# Designing a minibinder against a Faecalibacterium Tat signal protein

The target is the twin-arginine translocation signal domain-containing protein from Faecalibacterium.

Target sequence: MEQTFSRRGFLKGAAAAALAVSAMGLTGCAGEDSPTTAVVLGDYKVDVDVRKSTRRSDTRNNKTTGILLPVVYITNQTGSVMELKLTASVFKAAASDGTELKFDSALQPLTLVQKVPASVTPSFSTTDEEVFQKLSSGELSLKLSITLSGQTAVYTMNFGDLTQTVEKI

Starting binder sequence: QSYFYKLFYSYKYRFEYVREKVREGEFSKEEAREIYELLIYYFRKYAREHGYARQARAKVRFLRRRYLDQLQ

Predicted complex (target, then binder):
């Protein structure tokens, strides 16, 4: 599984249009340690990239399944190689209205060479067509929870304006 | 053959990341060499496990020439 590592600014709350676009422009211009959504979770550092993330739909037998494919970067902060199992205990997702998405469990274990981010794209699905359309338009954001070392980061990723924010809980 | 292609480009991306960190001064050349050797080791390991040992040898030569040899 190959992914490009990058970071983006974010947009907050009801003021969504005003700040994230400016932050993304500043991030692109800075060339230094720009504000990021990277979070340390014990021996790991995680981040996401909504601009690299995708979505698709699959229609079979008059049923449409919406699929969200967030890009996640995981960095081993230790001095030794480790392997990480990528299970439902690590990844959970919901729409910002609370609608849970189903985690697809087809991910291979991830080998993490020290200090180098590896990327993974967990897949989440919903058969709620309205929720999928609202996620796609940005009326709802994707809430992605990443739990490692007993610590959790919750990413809010908006596919409408391509903003992302993070909260460590 | 899709597995081998995805495997190679996944690892090539990590090589590019390391090279950029050396250019930025965040990784020393000594650190980068160690990381590159580990990346090669695991790329070969997984390629061999899935039946791509011969193809992996060619890609390993490319990775050494493109990245390790350029640390000088």
């Amino acid at each position: 599984m190959e992914q490009t590592f990058s970071r983006r600014g974010f947009l907050k709350g009801a003021a969504a249009a005003a700040l994230a676009v400016s932050a993304m422009g500043l991030t692109g211009c800075a060339g230094e340690d720009s504000p990021t959504t990277a979070v340390v979770l014990g021996d790991y550092k995680v981040d996401v990239d909504v601009r690299k993330s995708t979505r698709r739909s699959d229609t079979r037998n008059n049923k449409t399944t919406g699929i969200l494919l967030p890009v996640v970067y995981i960095t081993n902060q230790t001095g030794s190689v480790m392997e990480l199992k990528l299970t439902a205990s690590v990844f959970k997702a919901a729409a910002s209205d609370g609608t849970e998405l189903k985690f697809d469990s087809a991910l291979q274990p991830l080998t993490l060479v020290q200090k180098v981010p590896a990327s993974v794209t967990p897949s989440f699905s919903t058969t709620d067509e309205e929720v999928f359309q609202k996620l796609s338009s940005g009326e709802l954001s994707l809430k992605l929870s990443i739990t490692l070392s007993g610590q959790t980061a919750v990413y809010t990723m908006n596919f409408g304006d391509l903003t992302q924010t993070v909260e460590k809980i | 053959q899709s597995y081998f292609y995805k495997l190679f480009y996944s690892y090539k991306y990590r090589f590019e990341y390391v090279r950029e960190k050396v250019r930025e001064g965040e990784f020393s050349k000594e650190e980068a060499r160690e990381i590159y050797e580990l990346l090669i080791y695991y790329f070969r390991k997984y390629a061999r496990e899935h039946g791509y040992a011969r193809q992996a040898r060619a890609k390993v030569r490319f990775l050494r020439r493109r990245y390790l040899d350029q640390l000088q």

All structures and binding outcomes here are computational estimates, and none has been measured.

## The binder's two contact helices and their connecting loop

If E34P+L38P were made in the binder's second helix, would you expect stronger or weaker binding?

Result: Weaker, by prediction. Binder Leu38 originally rests against target Val81 and Val113, while binder Glu34 grazes target Gln114. The mutant cannot be placed reliably on the target. Prolines probably disrupt the helix, though the two effects cannot be separated. The starting design stays.

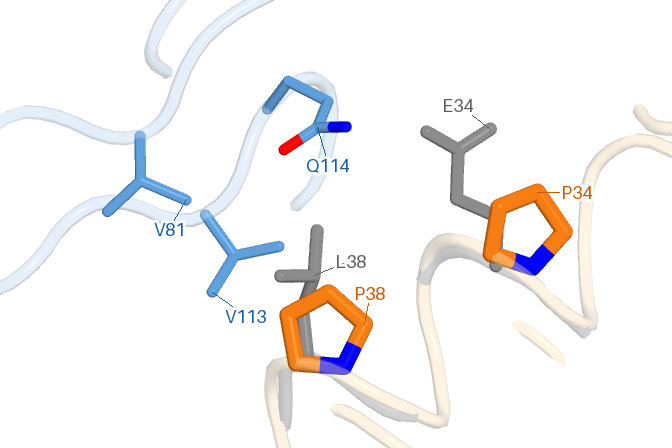
E34P+L38P beside target Val81, Val113 and Gln114, with old side chains gray, new ones orange and target residues blue. Only one of the repeated predictions is pictured each time, with dashes for its possible hydrogen bonds; the discussion ignores those that don't recur across predictions.

Claim: K6R+Y13E, in the first helix, improves on the best design so far. Agree or disagree?

Result: Agree; it is predicted to bind far better. Binder Tyr13 only brushes target Tyr73, whereas Glu13 hydrogen-bonds to target Ser119 as the binder repositions. Neither lysine nor arginine at binder position 6 holds a lasting contact. Glu13 has the visible new interaction, but this mutant does not isolate its effect. Both mutations carry forward.

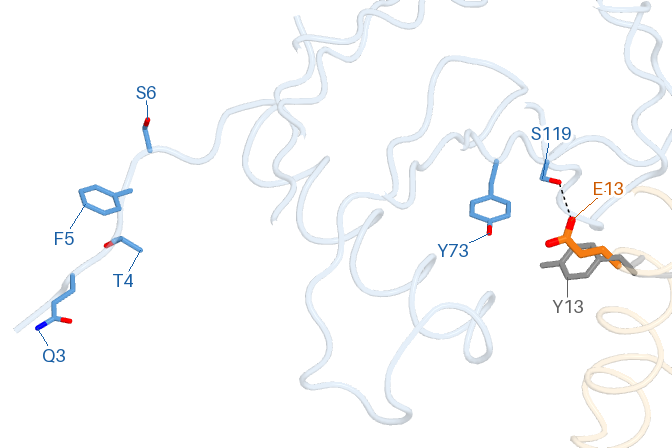
Y13E with nearby target residues, including Phe5, Tyr73 and Ser119.

Would K21E, later in the first helix, help or hurt the interaction?

Result: Hurt, and badly, in the prediction. Binder Lys21 has no consistent target partner, yet with glutamate no dependable bound arrangement emerges. Negative charge may be unwelcome here, but the contacts do not explain why. Lys21 stays.

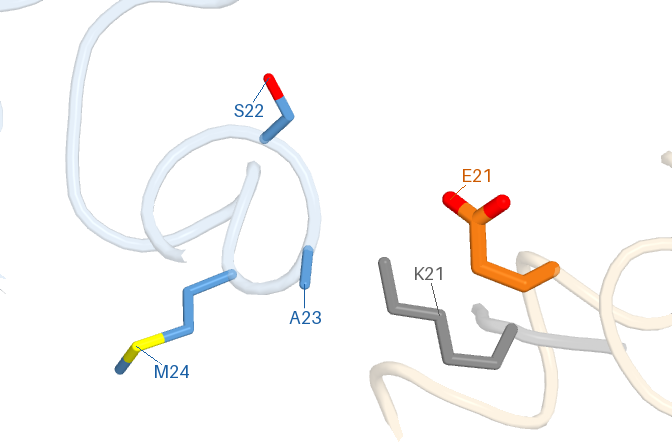
K21E near target Ser22, Ala23 and Met24.

What would you expect F27L, in the binder's loop, to do to binding strength, if anything?

Result: Probably weaken it, with a large predicted loss. Binder Phe27 lies against target Lys115, while leucine finds no regular partner. The smaller side chain may fail to replace the ring's broad surface. The binder moves and its Tyr3 meets target Gln108, apparently without compensating, so Phe27 stays.

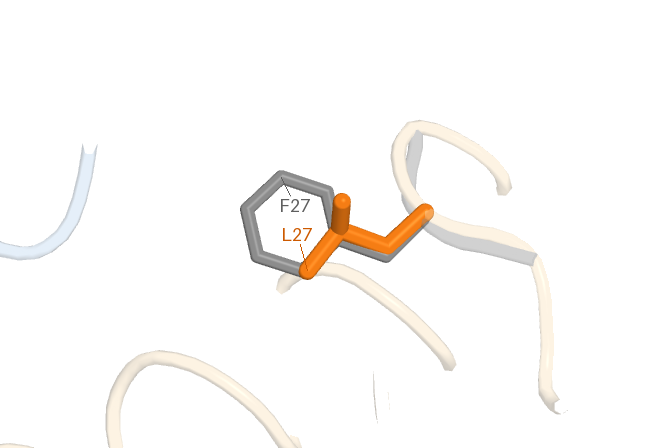
F27L, with no target residue near enough to draw.

## Around target Gln108, Thr111 and Val113

Does Y46E, in the second helix, leave binding intact?

Result: Yes, and predicted binding improves. Binder Tyr46 both presses against target Thr111 and hydrogen-bonds to it. Glu46 keeps only a hydrogen bond, in an adjusted binding position. A flexible carboxylate may suit this polar strand residue better than a bulky ring does. Y46E joins the best design so far.

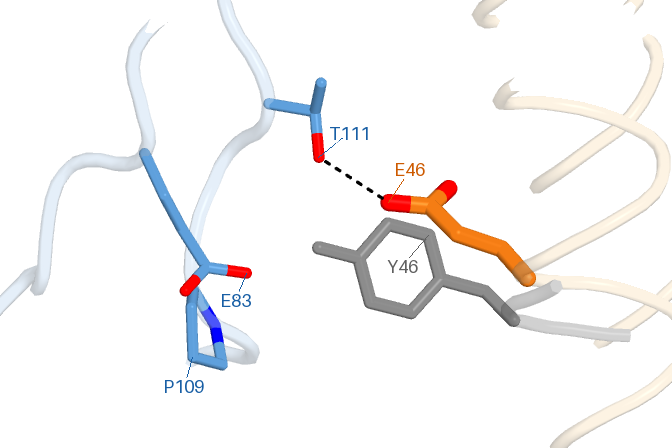
Y46E beside target Glu83, Pro109 and Thr111.

If L39Y were made in the same helix, would you call the mutant a stronger or weaker binder?

Result: Much weaker, as modelled. Binder Leu39 nestles against target Val113, and with tyrosine the complex has no convincing arrangement. The larger, hydroxyl-bearing ring probably fits poorly at this hydrophobic contact. Leu39 is retained.

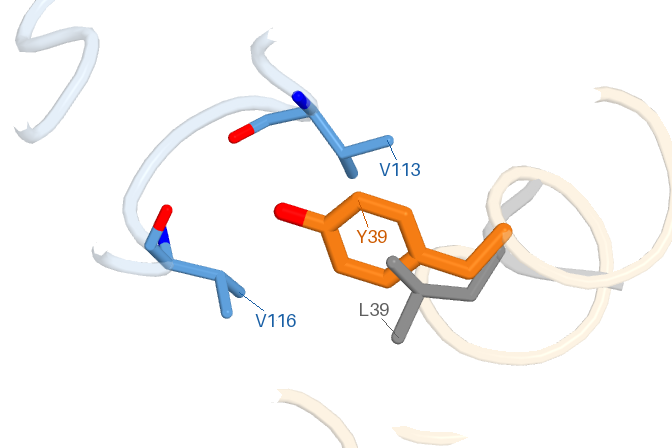
L39Y beside target Val113 and Val116.

Claim: Y11S, in the first helix, gives a better binder than the best design so far. Agree or disagree?

Result: Disagree; predicted binding is about equal. Binder Tyr11 skims target Thr111, and serine loses that touch. As the binder shifts, its Glu13 loses the hydrogen bond to target Ser119, and its Arg14 lets go of target Ala118 and the Thr111 backbone. The contacts do not explain why these losses cost so little. Y11S is not kept.

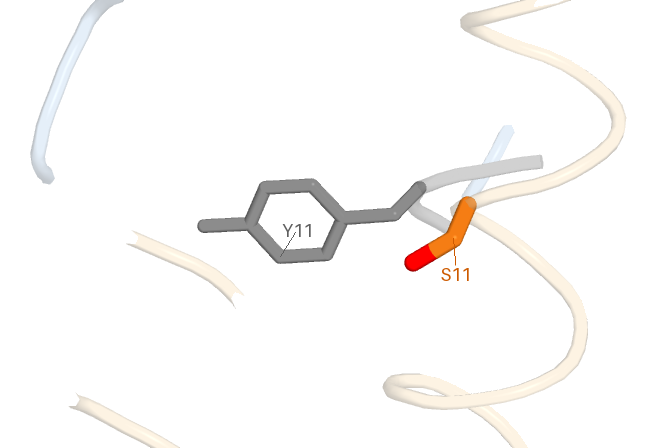
Y11S, with no target residue within drawing distance.

Would H50Y, in the second helix, help or hurt the interaction?

Result: Neither, really, according to the prediction. Binder His50 has a glancing contact with target Gln108, and tyrosine makes a hydrogen bond to it in a shifted complex. Such a bond may gain little over the bonds to water that it replaces. His50 stays.

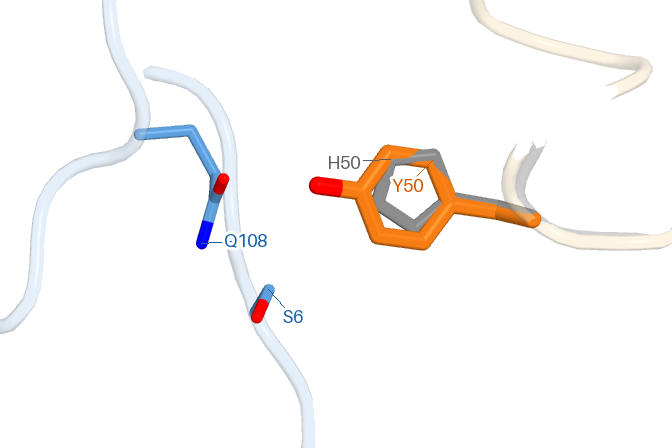
H50Y with target Ser6 and Gln108.

## Along the target from Ser119 back to Gln108

What do you expect E13R, in the first helix, to do to binding?

Result: Probably weaken it, the prediction says. Binder Arg13 hydrogen-bonds to target Ser119, as Glu13 does, although the binder sits differently. Having that bond is therefore not the whole story, and glutamate's charge or shorter reach may matter. Glu13 stays.

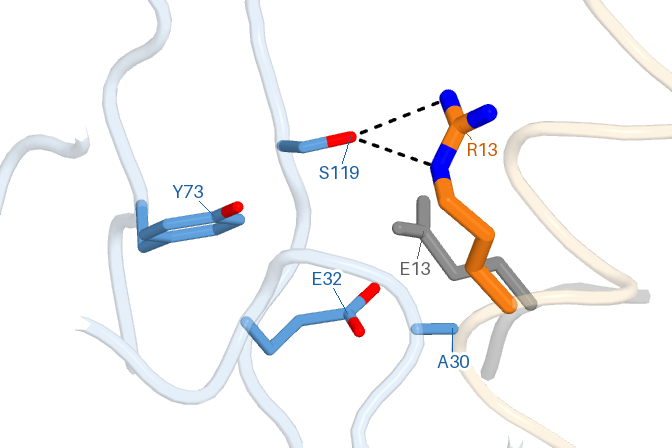
E13R among target Ala30, Glu32, Tyr73 and Ser119.

Does I35K, in the second helix, leave binding intact?

Result: Yes, and it improves computed binding. Both isoleucine and lysine lean on target Val116. Lysine's hydrocarbon stem can plausibly supply the packing while its charged tip stays in water. The binder shifts and its Glu31 loses a salt bridge to target Lys115, so the contacts offer no clear reason for the gain. I35K carries forward.

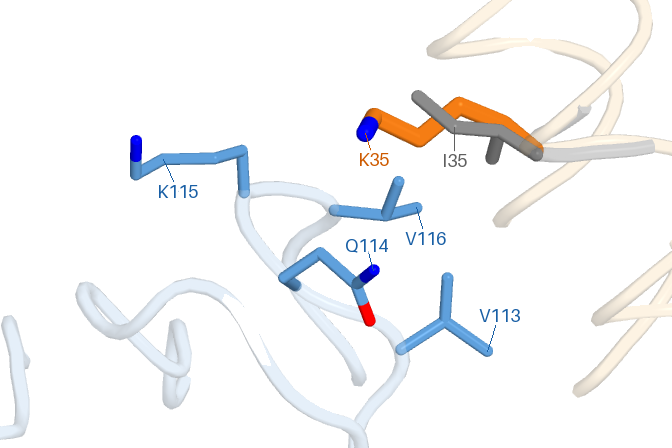
I35K beside target Val113, Gln114, Lys115 and Val116.

If Y3F were made near the start of the first helix, would binding be stronger or weaker?

Result: Neither; it is predicted to be comparable. Either ring at binder position 3 rests on target Gln108, despite some movement of the binder, suggesting that the hydroxyl adds little. Tyr3 remains.

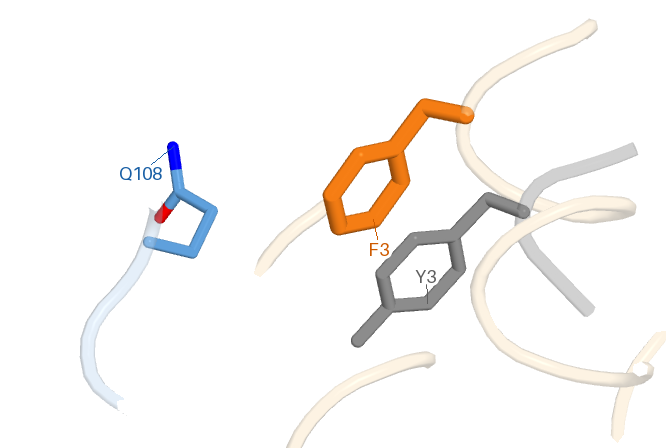
Y3F beside target Gln108.

Claim: E13I+E46M, one mutation in each contact helix, beats the best design so far. Agree or disagree?

Result: Disagree; it is expected to bind worse. The binder moves, and the hydrogen bonds from its two glutamates to target Ser119 and Thr111 disappear. Binder Ile13 has no persistent partner, and Met46 only grazes target Pro109. Nonpolar replacements seem ill suited to these polar contacts, though the loss cannot be assigned to either alone. Both glutamates stay.

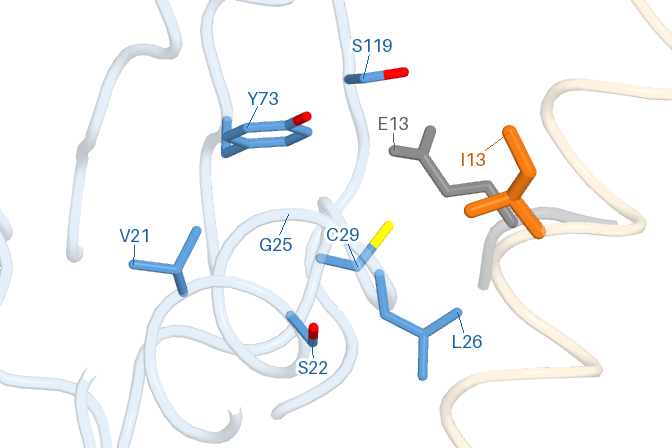
E13I with surrounding target residues, including Val21, Leu26, Tyr73 and Ser119.

Would E13L on its own help or hurt the interaction?

Result: Hurt, by prediction. Binder Leu13 gives up the hydrogen bond to target Ser119 and, in a shifted complex, merely brushes target Leu11. Together with E13R, this suggests a preference for glutamate over both hydrophobic and positive side chains. Glu13 is kept.

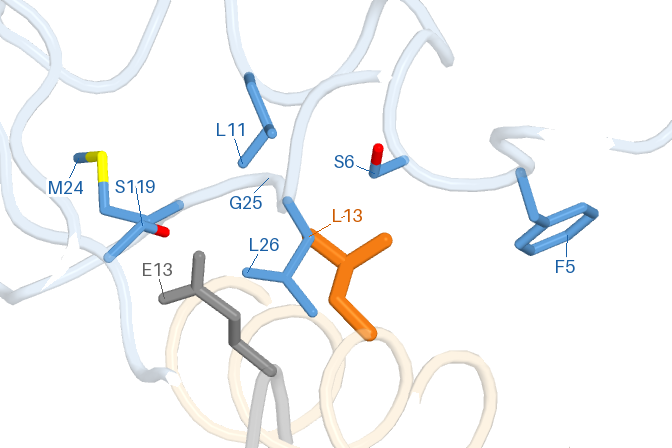
E13L with nearby target residues, including Phe5, Leu11, Met24 and Ser119.

## On either side of the binder's loop

What, if anything, would you expect Y36L in the second helix to do to binding?

Result: Probably nothing; computed binding is about the same. The binder's placement changes, but neither its Tyr36 nor Leu36 consistently reaches the target, which may explain the tolerance. Tyr36 stays.

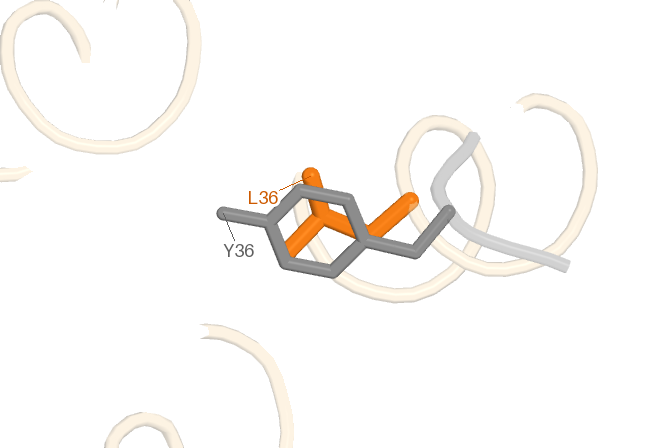
Y36L, with no target residue close enough to show.

Does K21M, in the first helix, leave binding intact?

Result: Yes, predicted binding is essentially untouched. Neither side chain holds a target contact, though the binder shifts. Since neutral methionine is tolerated, the earlier K21E penalty may reflect adding negative charge more than removing positive charge. Lys21 stays.

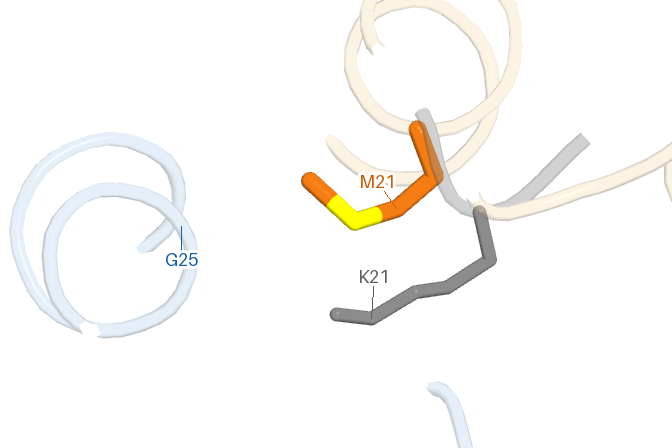
K21M near target Gly25.

## The whole interface

The best design overall carries K6R+Y13E+I35K+Y46E. It is predicted to bind far better than the starting design, and its interface is modelled with confidence.

Final binder sequence: QSYFYRLFYSYKERFEYVREKVREGEFSKEEAREKYELLIYYFRKEAREHGYARQARAKVRFLRRRYLDQLQ

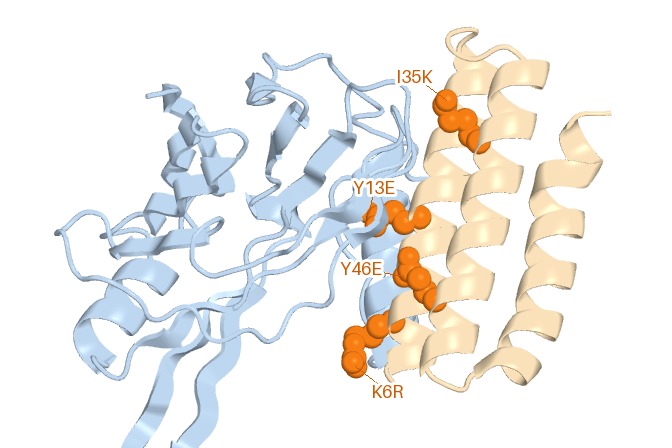
The final complex, with the target pale blue, the binder pale orange and side chains that differ from the start as orange spheres.

The predictions favor two helices covering the target's Val81, Val113 and Val116. Binder Leu38 and Leu39 meet target Val113, and binder Leu38 and Tyr42 cover target Val81. Binder Arg14, Tyr17, Val18 and Lys35 gather around target Val116. These positions supply hydrocarbon surface, which can come from the stem of a long charged side chain. Binder Tyr3 and Tyr9 add ring contacts with target Gln108 and Ala18, respectively.

Around that patch, the predictions favor glutamates at binder positions 13 and 46, hydrogen-bonding to target Ser119 and Thr111, while binder Arg14 bonds to the latter's backbone. They also favor phenylalanine over leucine at binder position 27, although it is not among the final contacts.

In the binder, the predictions argue against paired prolines in the second helix, tyrosine at position 39, glutamate at 21, and arginine or leucine at 13.